# Tuning a minibinder against the phosphatase SixA

The target was the phosphohistidine phosphatase SixA from Desulfuromonas: MKLYLMQHGQALSKQDDPERPLSREGVEQIKWTAKAVHRLGLNFDLVICSPKRRAHQTAALVCEKIRYPYSDIRELDVVLPDHEPKELLKHLDRFDGENLLIVGHLPHLSRLTSRLLGRDGDTVRFENGGLLCIELLPEGNLLTSMLTPDQLRLIAGG

The starting design was a helical minibinder of 66 residues: MTLKEIIKKFKELRKEMNDETYKKLKKLEKEVKKYEDELDDLGGEEQSAYIKAHKAIEEYEKKKKK

The target site included His8 and His105, the basic residues Arg20, Lys52 and Arg54, and a nonpolar patch at Leu106 and Pro107. Nearby loops supplied the acidic Asp82, Glu84, Asp120 and Asp122. The binder faced this surface with its second and third helices.

All structures and binding outcomes here were computed, not measured. Each mutant was made from the working design, meaning the best design up to that point.

## The histidine pocket and its surroundings

The first mutant combined D40N, I51V and K55L. Binder Asp40 had hydrogen-bonded to target His8 and His105 and formed a salt bridge with Arg54. On helix 3, Ile51 had rested against target Arg111 and Gly121, and Lys55 had paired with target Asp120. Predicted binding deteriorated, and the complex could not be modelled reliably. Lost charge pairs were a plausible cause.

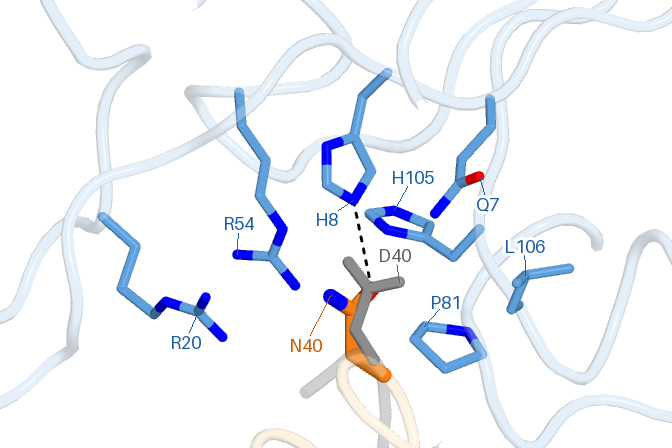
D40N, with the old side chain gray, the new one orange, and target residues including His8, Arg54 and His105 blue. Each close-up shows one of several predicted models, with close polar atoms joined by dashes; some don't hold up in repeat predictions, and the text doesn't count them.

E36F, D40R and A49Y changed binder Asp40 along with Glu36, which had lain against target Leu80, Pro81 and Asp82, and Ala49, which had no lasting contact. The mutant was expected to be far less able to bind. Its placement was uncertain, but arginine at position 40 could have repelled target Arg54.

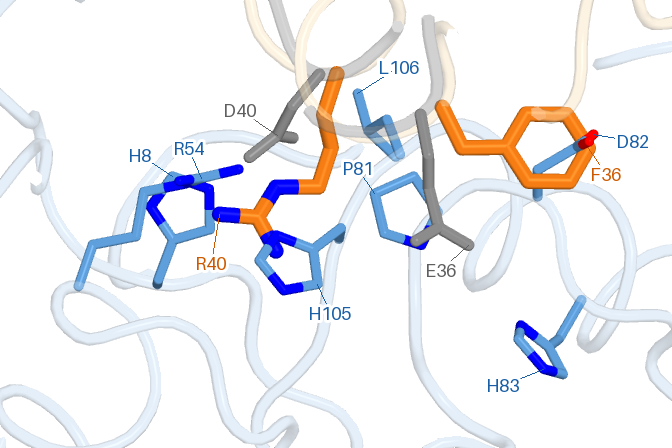
D40R and E36F laid onto the earlier design's pose, near target His8, Arg54, Pro81 and Asp82.

D40W altered only the aspartate between the target's histidines. It was predicted to hurt binding severely, and no dependable complex emerged. A bulky, neutral indole probably could not reproduce the small carboxylate's polar bonds.

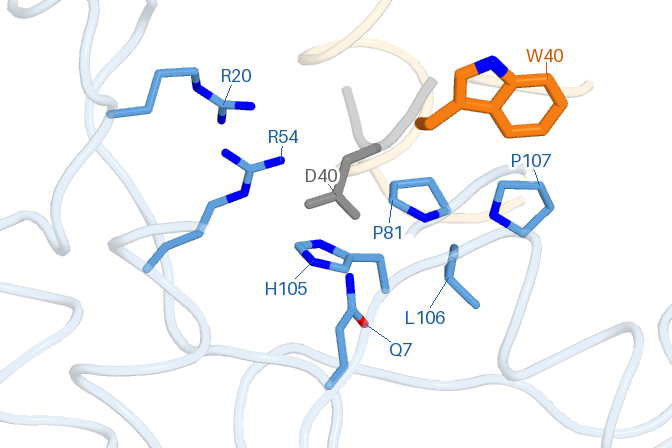
D40W beside target Arg20, Arg54 and His105.

D37L and D40E lengthened that acid and replaced binder Asp37, which had paired with target Lys52 and Arg54 and made a backbone hydrogen bond to Arg20. Computed binding fell far below that of the working design. The geometry was unresolved, so either the lost charge or the longer reach might have been responsible.

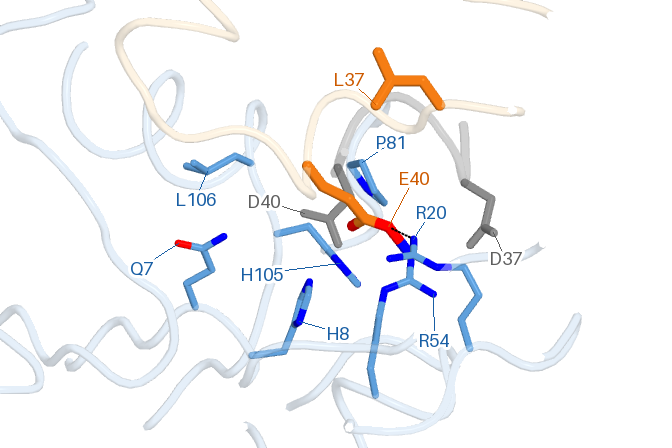
D40E and D37L with target His8, Arg20, Arg54 and His105.

Y50H replaced a helix 3 tyrosine that had hydrogen-bonded to target Asp82 and leaned on Pro107. This was predicted to leave the binder much less able to bind. No trustworthy arrangement was found; the smaller, more polar ring may have been unable to span both partners.

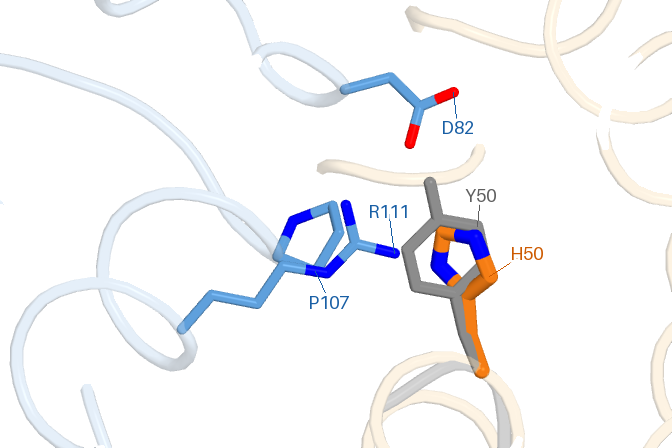
Y50H near target Asp82, Pro107 and Arg111.

Next came L39Q with D40N, at the pocket aspartate and its neighbour, which had touched target Pro81, Asp82 and Pro107. The pair greatly hurt modelled binding and left the binder's position in doubt. The drop exceeded that of the earlier D40N mutant, hinting that Leu39 mattered, although the other substitutions differed too.

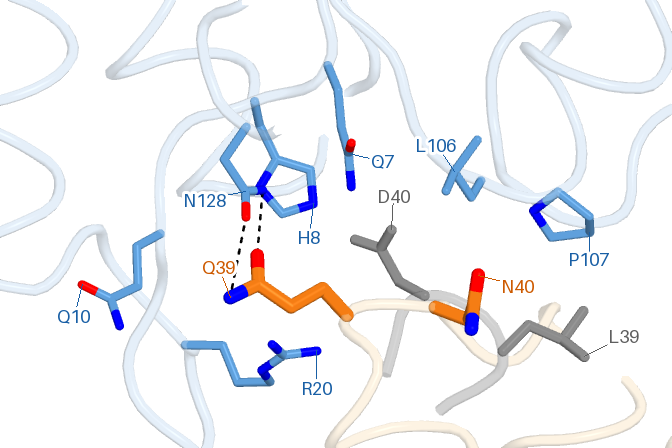
D40N and L39Q with target His8, Arg20, Leu106 and Pro107.

E36R, D40V and Y50R altered the pocket aspartate and binder residues that had met target Asp82. Predicted binding deteriorated sharply, with no clear docking geometry. Valine could not form the aspartate's polar bonds, but its effect was inseparable from that of the arginines.

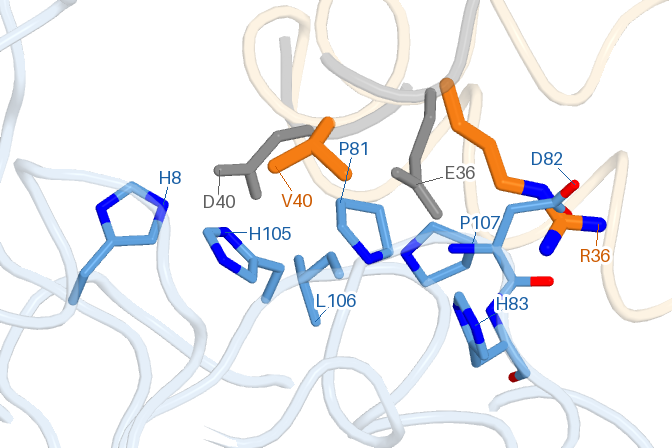
D40V and E36R laid onto the earlier design's pose, beside target His8, Pro81, Asp82 and His105.

D40H and I51Y put rings where the binder had met the target's histidines and its Arg111 and Gly121. The mutant was expected to bind far less well. Crowding was possible, though the model was too uncertain to show it.

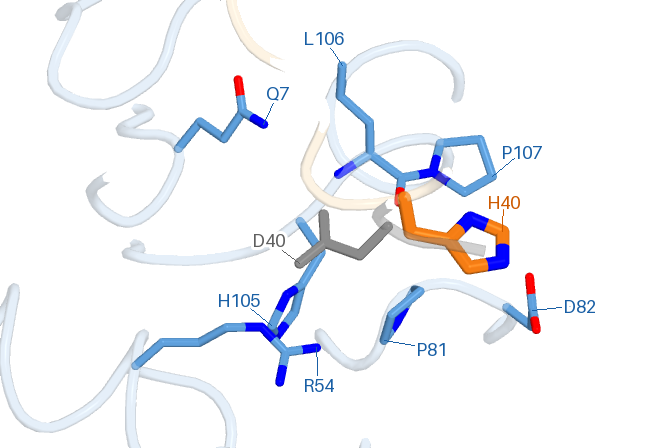
D40H among target Arg54, Pro81 and His105.

Another mutant carried V32N, L39H and D40S. Binder Val32 had only grazed target Asp82, whereas Leu39 had covered the neighbouring prolines and Asp40 had occupied the pocket. These substitutions badly hurt predicted binding, and no contacts could be assigned with confidence. Serine may have lacked the necessary reach and charge.

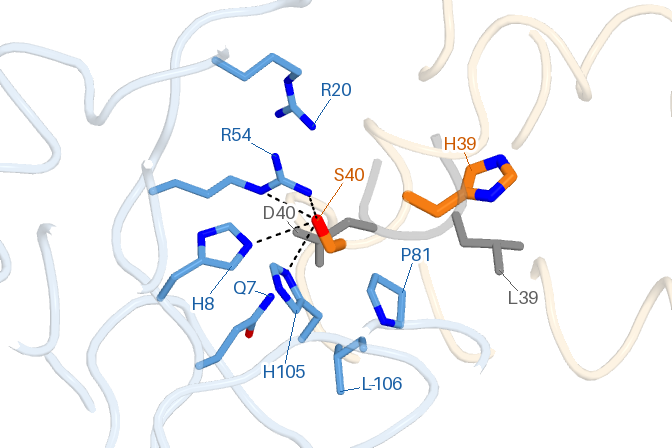
D40S and L39H near target His8, Arg54, Pro81 and His105.

## The flanking surfaces

V32K, Q47W and Y50F changed binder Val32 and Tyr50, both beside target Asp82, and Gln47, which had lain across target Leu106 and Pro107. Computed binding dropped steeply, without a reliable structure. The missing tyrosine hydroxyl and the bulk of tryptophan were both candidate causes.

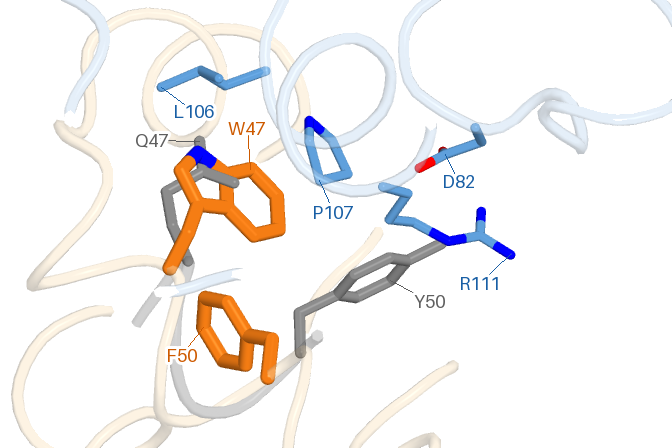
Q47W and Y50F with target Asp82, Leu106, Pro107 and Arg111.

D37W and D41Y replaced binder acids: Asp37 had paired with target Lys52 and Arg54, and Asp41 with target Arg20. The mutant was predicted to be far less able to bind, so the starting sequence remained the working design. Its placement was unclear, but aromatic rings probably made poor substitutes for acids against this basic patch.

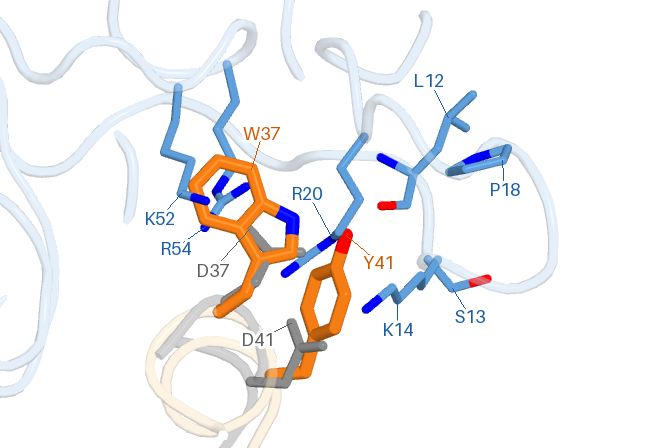
D37W and D41Y laid onto the earlier design's pose, near target Lys14, Arg20, Lys52 and Arg54.

E29Q in helix 2 and G43K in the following loop changed binder residues with no persistent target contact. They helped predicted binding and were carried forward. Gln29 brushed target Glu84, and Lys43 brushed target Asn128. Binder Asp37 gained a salt bridge to target Arg20, binder Glu58 left target Glu84 for Arg115, and binder Leu39 lost touch with target Pro107. Less repulsion near Glu84 may have contributed, though neither substitution was tested alone.

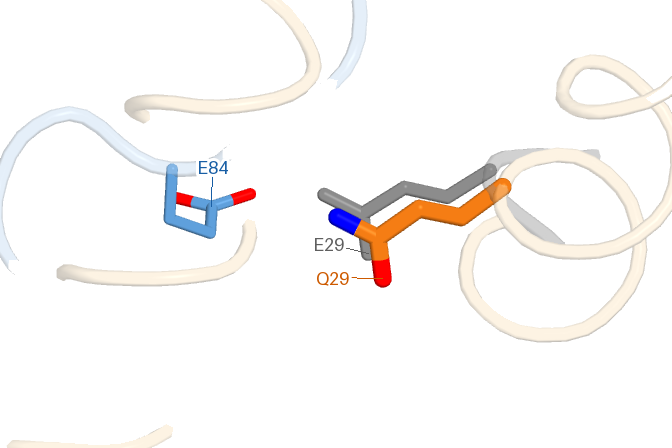
E29Q beside target Glu84.

K24E, E36S and I57L followed. Of these binder positions only Glu36 had steadily engaged the target, by then pairing with its Lys52 and touching Leu80 and Pro81. Modelled binding improved, and this became the working design. Ser36 hydrogen-bonded to target Asp82, while Glu24 and Leu57 made no lasting contacts. Binder Gln29 gained a hydrogen bond to target Glu84 and binder Asp40 met target Pro81, although binder Glu58 traded target Arg115 for Glu84 again. A small hydroxyl probably suited the acidic loop better than a carboxylate.

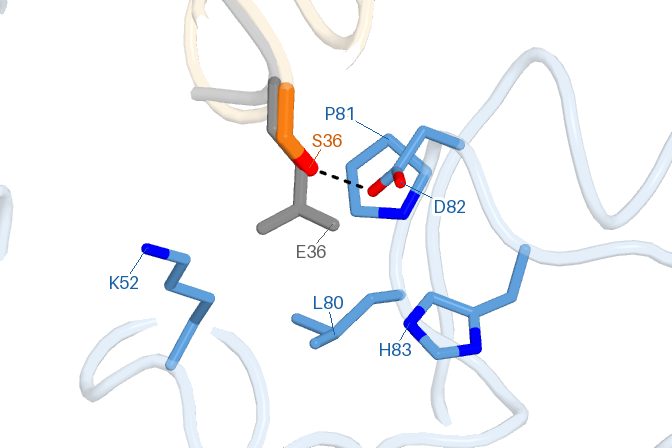
E36S with target Lys52, Leu80, Pro81 and Asp82.

D41Q and K55H replaced the binder's salt-bridge partners for target Arg20 and Asp120, respectively. The mutant was expected to be less able to bind and was set aside. Both new side chains touched the same partners without charge pairing, which likely explained the decline. Target Arg20 also switched from binder Asp37 to Asp40, which lost packing against target His8 and Pro81.

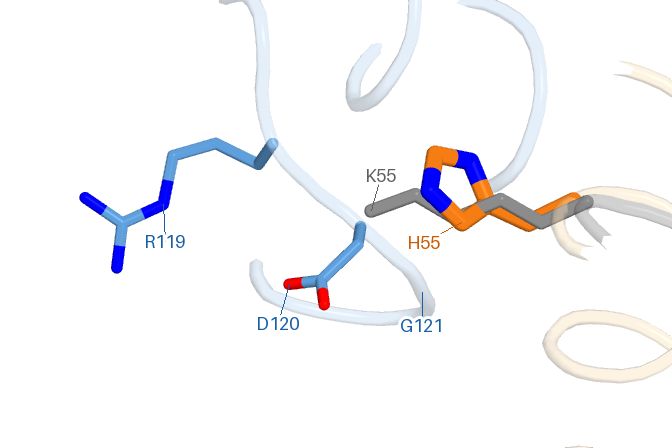
K55H near target Arg119, Asp120 and Gly121.

## The nonpolar patch and the adjoining pocket

Q47L changed only the binder glutamine then resting on target Leu106. It helped computed binding and was kept. Leu47 settled against target Pro107, while binder Ile51 shifted from that proline to target Ser110. A hydrocarbon side chain plausibly matched this patch better than an amide.

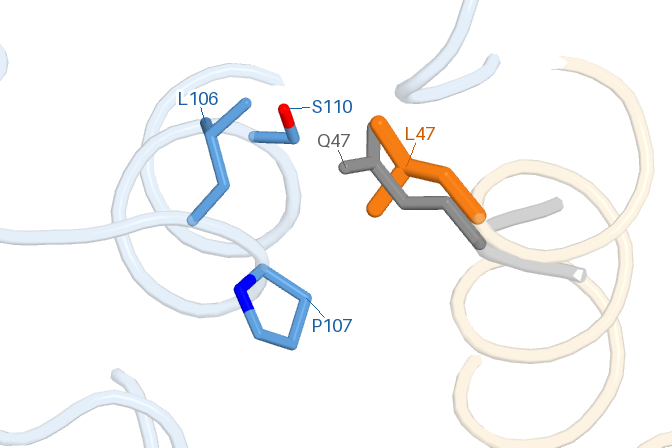
Q47L beside target Leu106, Pro107 and Ser110.

Q29D, D40Y and L47Y came together. Binder Gln29 had bonded to target Glu84, Leu47 had covered target Pro107, and Asp40 had by then added a hydrogen bond to the backbone of target Leu106. Predicted binding deteriorated greatly versus the working design, with no credible placement. Pocket crowding and repulsion from Glu84 were both possible.

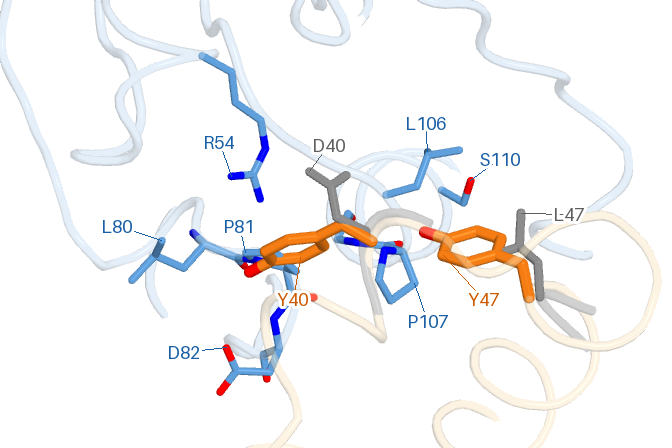
D40Y and L47Y laid onto the earlier design's pose, near target Arg54, Pro81, Leu106 and Pro107.

D40L exchanged the pocket aspartate for a nonpolar residue of similar shape. It was predicted to leave the binder far less able to bind. Although the complex was unresolved, this suggested that shape could not substitute for charge and hydrogen bonding.

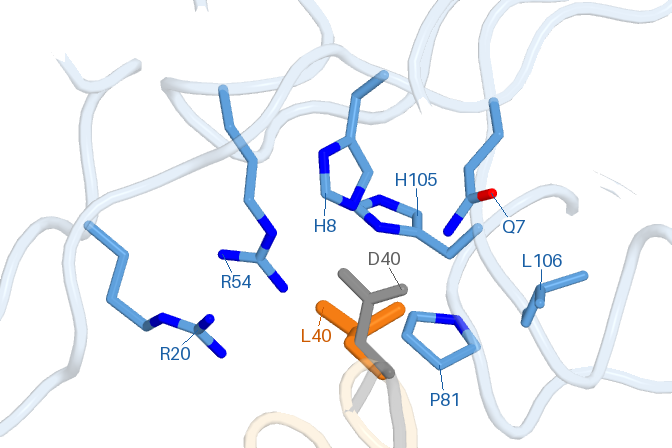
D40L laid onto the earlier design's pose, among target His8, Arg54 and His105.

Q29F and D40T replaced the binder's hydrogen-bonding partners for target Glu84 and the histidines. They hurt modelled binding severely, and the binding mode was uncertain. Like serine, threonine probably offered too little in place of a carboxylate, though Phe29 may have contributed.

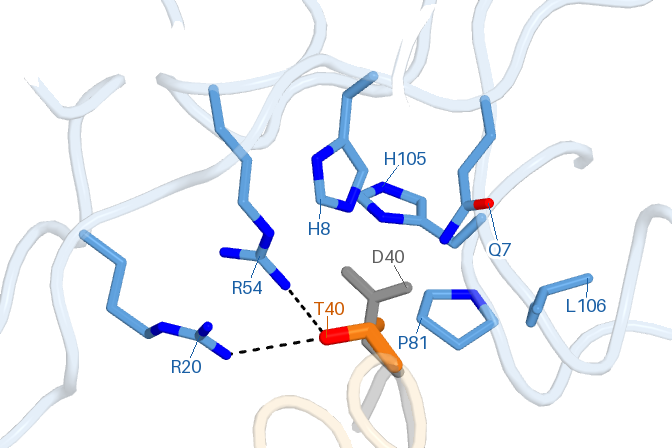
D40T with target His8, Arg54 and His105.

L47F enlarged the binder side chain lying on target Pro107. Predicted binding held about steady, and the working design kept leucine. Phe47 reached both target Leu106 and Pro107, but binder Tyr50 lost contact with target Arg111, as did binder Ile51 with target Ser110. These changes may have cancelled out.

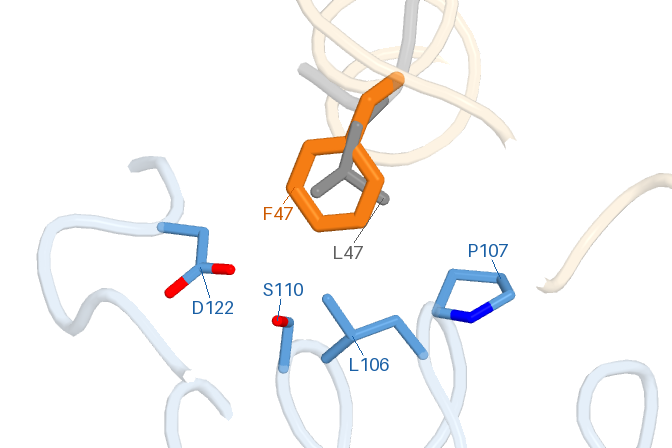
L47F near target Leu106, Pro107, Ser110 and Asp122.

## The whole interface

The best design carried K24E, E29Q, E36S, G43K, Q47L and I57L. Its interface was modelled with confidence, and it was predicted to bind far better than the start.

Its sequence was: MTLKEIIKKFKELRKEMNDETYKELKKLQKEVKKYSDELDDLKGEELSAYIKAHKALEEYEKKKKK

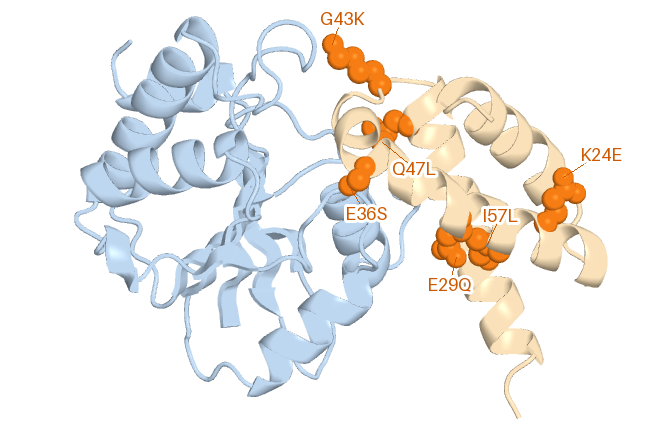
The final complex, with the target pale blue, the binder pale orange and the side chains that differ from the start as orange spheres.

The predictions favored an acidic anchor on binder helix 2: Asp40 against target His8, His105 and Arg54, supported by Asp37 and Asp41 along the basic patch. Every mutant lacking Asp40 was predicted to bind less well, although only tryptophan and leucine were tested there alone. Facing target Asp82 and Glu84, the favored design had neutral hydrogen-bonding residues, Ser36 and Gln29, each of which arrived with other substitutions.

On binder helix 3, the predictions favored leucine or phenylalanine at position 47 and tyrosine at 50 over target Pro107, with Ile51 retained alongside and Lys55 paired with target Asp120. They argued against replacing Asp40, exchanging Tyr50 for histidine, or stripping the charges from binder positions 37, 41 and 55.